# A helical minibinder against an antitoxin toxin-binding domain

The starting design was a 63-residue minibinder that laid three helices against a largely helical surface of its target, an Antitoxin Xre/MbcA/ParS-like toxin-binding domain-containing protein from Alphaproteobacteria.

Target sequence: MTSGQFSQNPRATEVALKAYRNIADNWALPARQAAALADMSPGKWRGARRPNYRGRINVDQMLRLSALIGIYRSLELYFNTPIARSWILLPNQGPLFLGAKPLDVMIADGLPALLTTRQYLDNCLDGQ

Starting binder: MSLLEELKNFLKKQTNKKQRQILYEEIIEFLKFAAENDDDDDEEYKEIKESFKKFAKEELGLD

Every structure and binding outcome described here came from prediction, and none was measured.

Binder helix 1 put E6 and F10 against target V59, with F10 reaching on to D60, L63 and L111. Helix 2 covered the most ground. Near its start, Q19 hydrogen-bonded to target T116, and I22 and L23 lay on L115. In its middle, E26 sat by target S66, A67 and R118, while I27 and F30 rested on L63 and M62. Toward its end, F33 and N37 met target V15. From helix 3, Y45 hydrogen-bonded to target N9.

Each trial made one or more replacements in the parent, meaning the best design up to that point, and was judged against it.

## The middle of helix 2 and the face of helix 1

Trial 1 made E26Q. The parent's glutamate formed a salt bridge with target R118, hydrogen-bonded to S66 and the backbone of A67, and leaned on L115. Predicted binding was greatly reduced. Glutamine still hydrogen-bonded to S66 and R118, but the bond to the A67 backbone was gone, and the salt bridge passed to binder E29. Since the two side chains are nearly the same shape, the likely inference is that the site needed a negative charge at this exact spot.

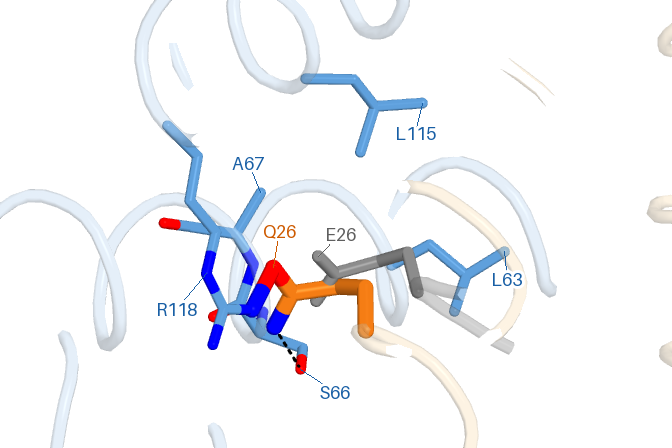
E26Q among target L63, S66, A67, L115 and R118, with the old side chain gray, the new one orange and target residues blue. These views use one predicted model apiece and draw its polar contacts as dashes; only those that persist from model to model count as bonds in the text.

In trial 2, F10K replaced the ring that lay across target V59, D60, L63 and L111. The replacement was predicted to be neutral, and the parent was kept. Lysine held on to V59 and L63, gave up L111 and formed a salt bridge with D60. Its long hydrocarbon stem could plausibly stand in for part of the ring, with the charge pair making up the difference.

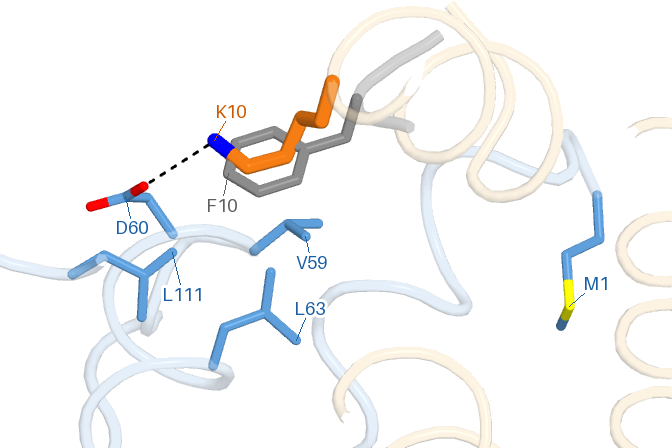
F10K beside target V59, D60, L63 and L111.

Trial 3 tried E26S, putting a small hydroxyl side chain where the carboxylate had engaged target S66, A67 and R118. This variant was expected to be a much weaker binder. It could not be placed reliably on the target, so there were no new contacts to read. Serine presumably had neither the reach nor the charge for the site.

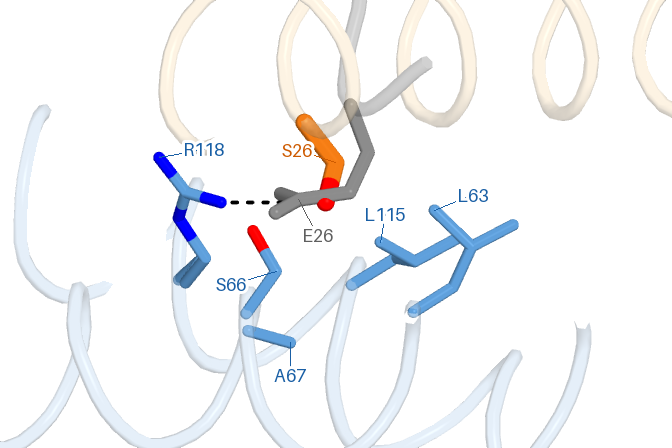
E26S with target L63, S66, A67, L115 and R118.

Trial 4, E6V, changed a helix 1 glutamate whose only steady contact was with target V59. Predicted affinity decreased sharply. Valine just grazed V59, the binder shifted, and binder E26 no longer lay snugly against S66 and R118. A short, branched side chain may have supported helix 1 poorly, with effects that spread to helix 2.

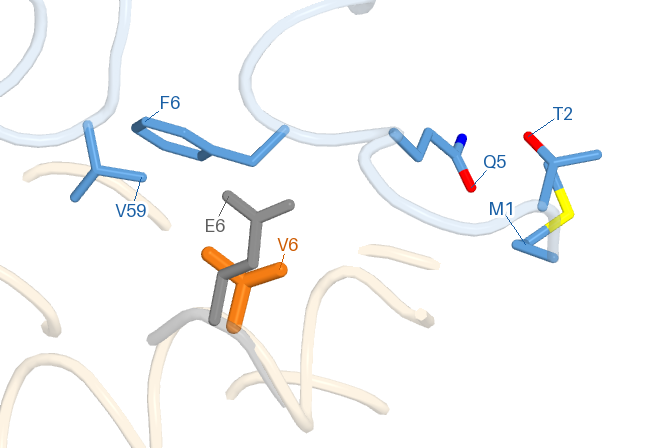
E6V near target Q5, F6 and V59.

With E26D, trial 5 shortened by one methylene the side chain that paired with target R118 and bonded to S66 and A67. It was predicted to be strongly deleterious, and no dependable binding mode emerged. Charge alone was evidently not enough. Aspartate probably could not carry its carboxylate far enough from the helix to meet the same partners.

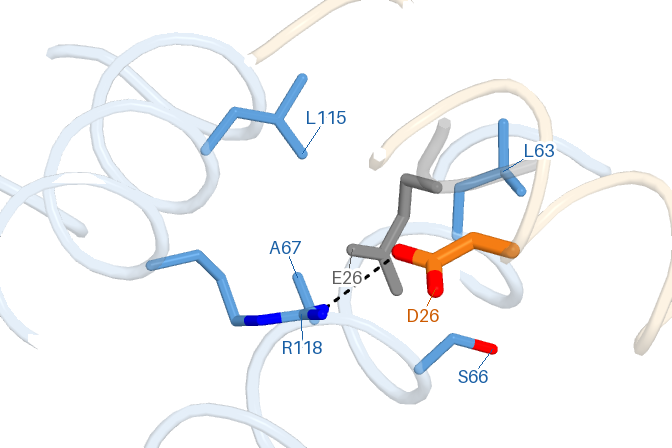
E26D facing target S66, A67 and R118.

## Along helix 2

Trial 6 made N37E at the end of the helix, where asparagine touched target V15 and hydrogen-bonded to R11 through the backbone. Predicted binding was essentially unchanged, and the replacement was not kept. Glutamate made the same contacts and formed no salt bridge with R11. A backbone hydrogen bond asks little of the side chain, which may explain the tolerance.

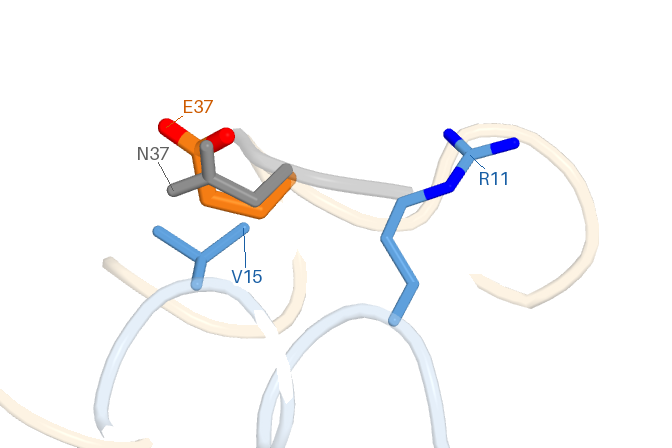
N37E next to target R11 and V15.

Trial 7, E26N, put a short, neutral amide in place of the glutamate bound to target S66, A67 and R118. It was predicted to diminish binding. Asparagine hydrogen-bonded to the backbone of L63 and kept L115, while binder F33 picked up target R73. The loss of the original polar network was the likely cost. The contacts did not clearly explain why the penalty was milder than for glutamine, serine or aspartate.

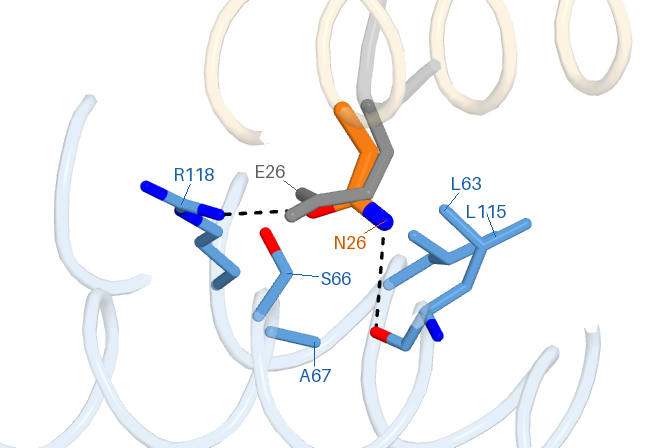
E26N with target L63, S66, A67, L115 and R118.

In trial 8, F33H changed the ring that rested on target V15 and A16. Predicted affinity fell a long way. Histidine left both residues and made only glancing contact with R73 and R118. This hydrophobic patch seemed to have little to offer a smaller, more polar ring.

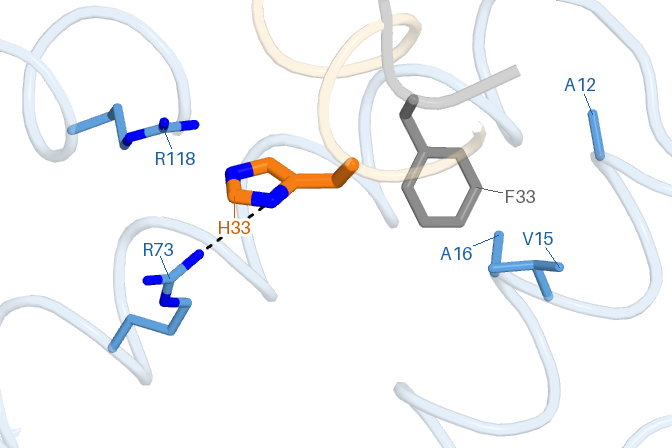
F33H with target A12, V15, A16, R73 and R118.

## Helix 1 and its surroundings

Trial 9 combined L3A+E6D+F10L. In the parent, L3 brushed target Q8, E6 lay on V59, and F10 covered V59, D60, L63 and L111. The combination was predicted to be highly deleterious, and it had no reliable position on the target. Each replacement shortened or shrank a side chain, which may have left helix 1 with too little surface, but the blame could not be divided among them.

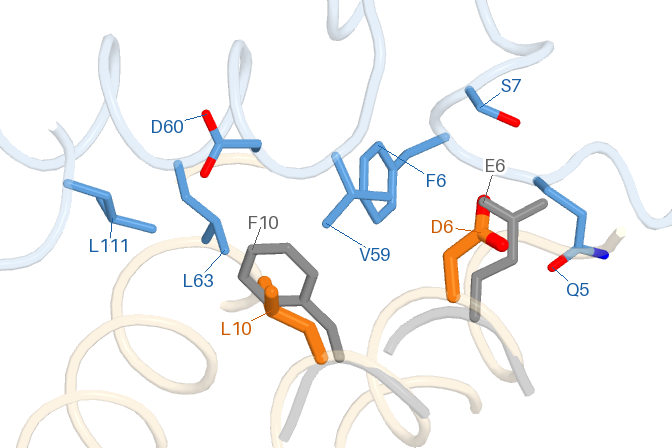
F10L and E6D near target F6, V59, D60, L63 and L111.

Trial 10 brought together M1L+E6F+A34R. Binder M1 had no consistent partner, E6 touched target V59, and A34 on helix 2 only skimmed A12. The variant was expected to be a far weaker binder. Again the modelled complex was too uncertain to interpret. Crowding by phenylalanine or arginine was possible, though this trial could not tell them apart.

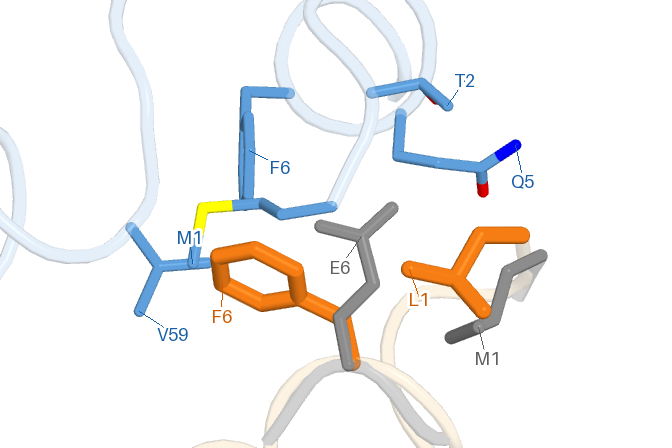
E6F and M1L, laid onto the parent's pose, near target M1, T2, Q5, F6 and V59.

In trial 11, L3V+E6Y+A34D altered the contact of E6 with target V59 and the marginal ones of L3 with Q8 and A34 with A12. Predicted binding was heavily reduced, with no trustworthy placement of the binder. Like the previous variant, this one carried an aromatic ring at position 6 and a charge at 34, so either remained a suspect, as did the valine.

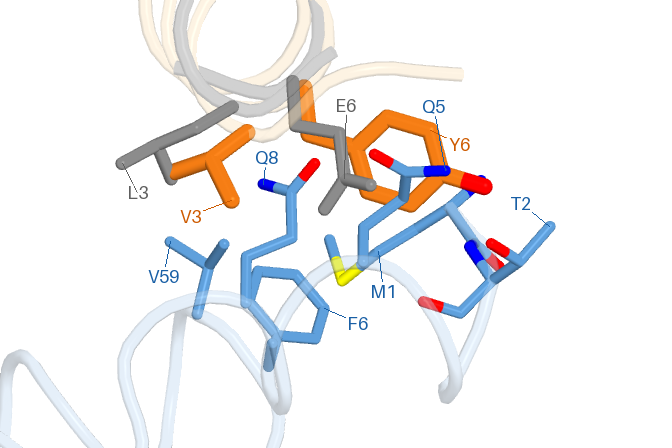
E6Y and L3V, laid onto the parent's pose, near target Q5, F6, Q8 and V59.

Trial 12 tested E6F alone, replacing the glutamate beside target V59. It was predicted to diminish binding severely and gave no convincing complex. Phenylalanine here was therefore enough to account for the outcome of trial 10, without clearing the other replacements. Because both valine and phenylalanine fared badly on their own, bulk could not be the whole story. Glutamate's flexible stem and polar tip may have suited this spot, although its modest contact did not explain such sensitivity.

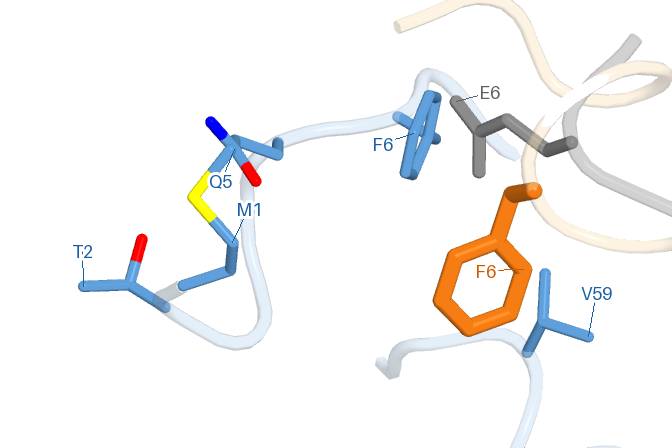
E6F near target M1, T2, Q5, F6 and V59.

Trial 13 made L7I, swapping isomers at a position that scarcely reached target V59. Predicted affinity increased greatly, and the variant became the parent. Isoleucine settled against V59, while binder F10 lost its contact with L111. Branching nearer the backbone may have fitted V59 better or subtly reseated helix 1, though the visible change was small for so large an effect.

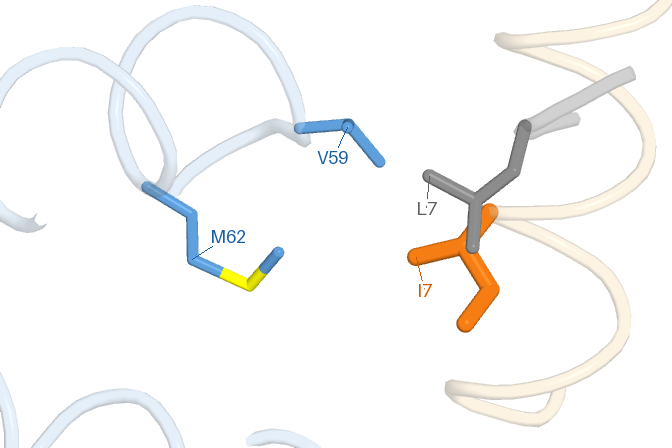
L7I beside target V59 and M62.

## The later turns of helix 2 and the following loop

Trial 14 added F30Y to the L7I parent, in which F30 lay against target A12, M62 and S66. Predicted binding was much reduced. Tyrosine retained only M62, and the binder moved. Binder L3 came off M62, F33 traded I69 for A12, F10 regained L111, and D41 lost a salt bridge with R11. The site probably had no room or partner for the added hydroxyl.

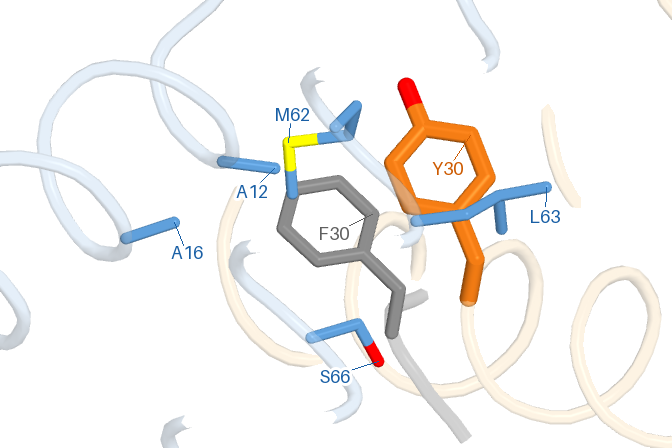
F30Y among target A12, A16, M62, L63 and S66.

Trial 15 combined E29F+F33W+D40E. In the parent, E29 was barely in reach of target R118, F33 lay on V15 and I69, and the loop residue D40 only grazed R11. The set was predicted to be beneficial, and all three replacements were carried forward.

F29 lay over target I69 and G70, where glycine's lack of a side chain can leave room for a ring. W33 spread across V15, A16, A19 and I69. E40 formed a salt bridge with R11 as binder D41 lost its own, and E26 no longer pressed against R118. Wider hydrophobic coverage was a plausible source of the gain, but no single replacement could be credited.

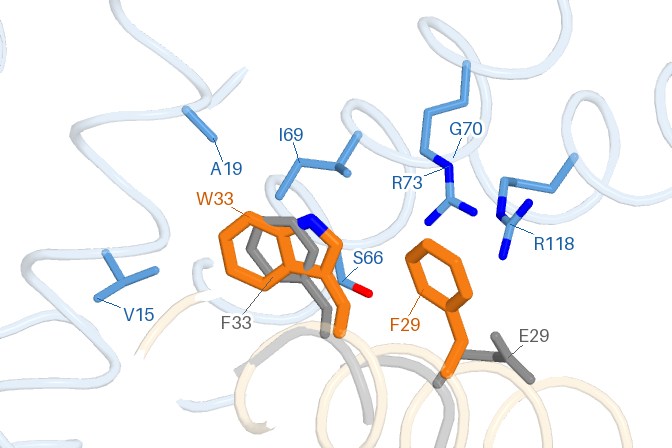
F33W and E29F with target V15, A19, S66, I69, G70, R73 and R118.

## Helices 1 and 3 at the target's N-terminal segment

Trial 16 made L3V in the new parent, where binder L3 rested on target F6. This variant was expected to be a much weaker binder. Valine still touched F6, and binder F10 and F29 gained L111 and R118 respectively, so the contacts did not account for the loss. Valine's shorter reach or lower preference for helices may have contributed.

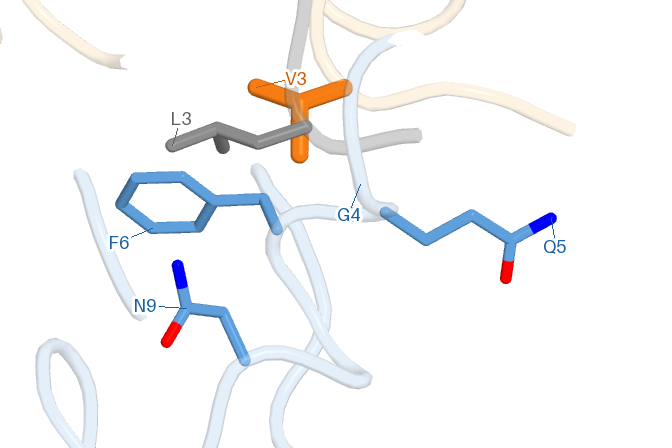
L3V near target G4, Q5, F6 and N9.

Trial 17, E44A, trimmed a helix 3 glutamate that hardly touched target N9. It was predicted to boost binding and was kept. Alanine sat against target S7 and P10, and binder F10 recovered L111. Removing a long, charged side chain probably let helix 3 approach the target more closely.

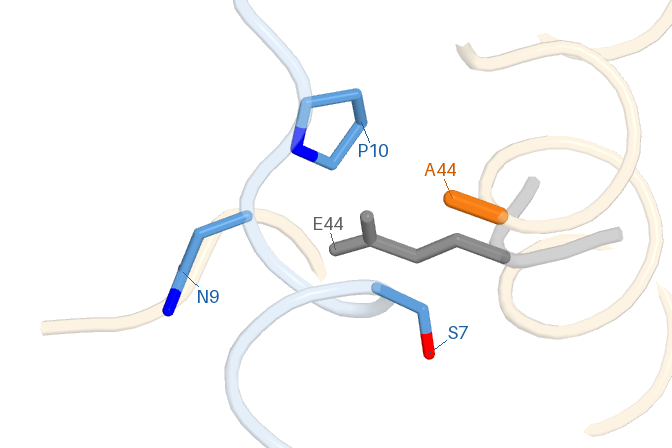
E44A beside target S7, N9 and P10.

## The final complex

The best design carried L7I+E29F+F33W+D40E+E44A. It was expected to be a much stronger binder than the starting design, and its interface was predicted with confidence.

Final binder: MSLLEEIKNFLKKQTNKKQRQILYEEIIFFLKWAAENDDEDDEAYKEIKESFKKFAKEELGLD

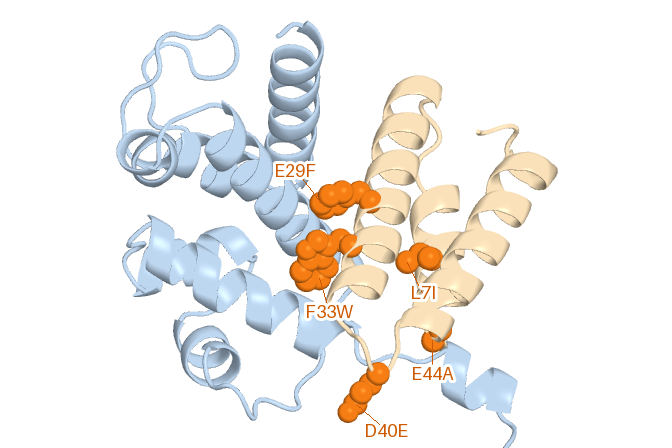
The whole final complex, with the target pale blue, the binder pale orange and the side chains that differ from the start as orange spheres.

## What this target wants from a binder

The predictions favored a polar anchor flanked by hydrophobic surface. The anchor was binder E26, whose length and charge together appeared necessary to engage target S66, A67 and R118. Glutamine, asparagine, aspartate and serine all lowered predicted binding.

Further along helix 2, they favored phenylalanine at 30 against target A12, A16, M62 and S66, and a large hydrophobic ring at 33 over V15, A16, A19 and I69. Tyrosine at 30 and histidine at 33 were choices to avoid. F29, W33 and E40 were supported only as a set. Binder I22, L23 and I27 covered target L115 and L63 but were never varied.

On helix 1, the predictions favored leucine over valine at 3, glutamate over valine or phenylalanine at 6, and isoleucine over leucine at 7, although E6 and I7, like E40, were not among the final model's steady contacts. Position 10 accepted lysine, and position 37 on helix 2 accepted glutamate, with no predicted gain. On helix 3, they favored a small alanine at 44, sitting with binder Y45 and I48 around target P10.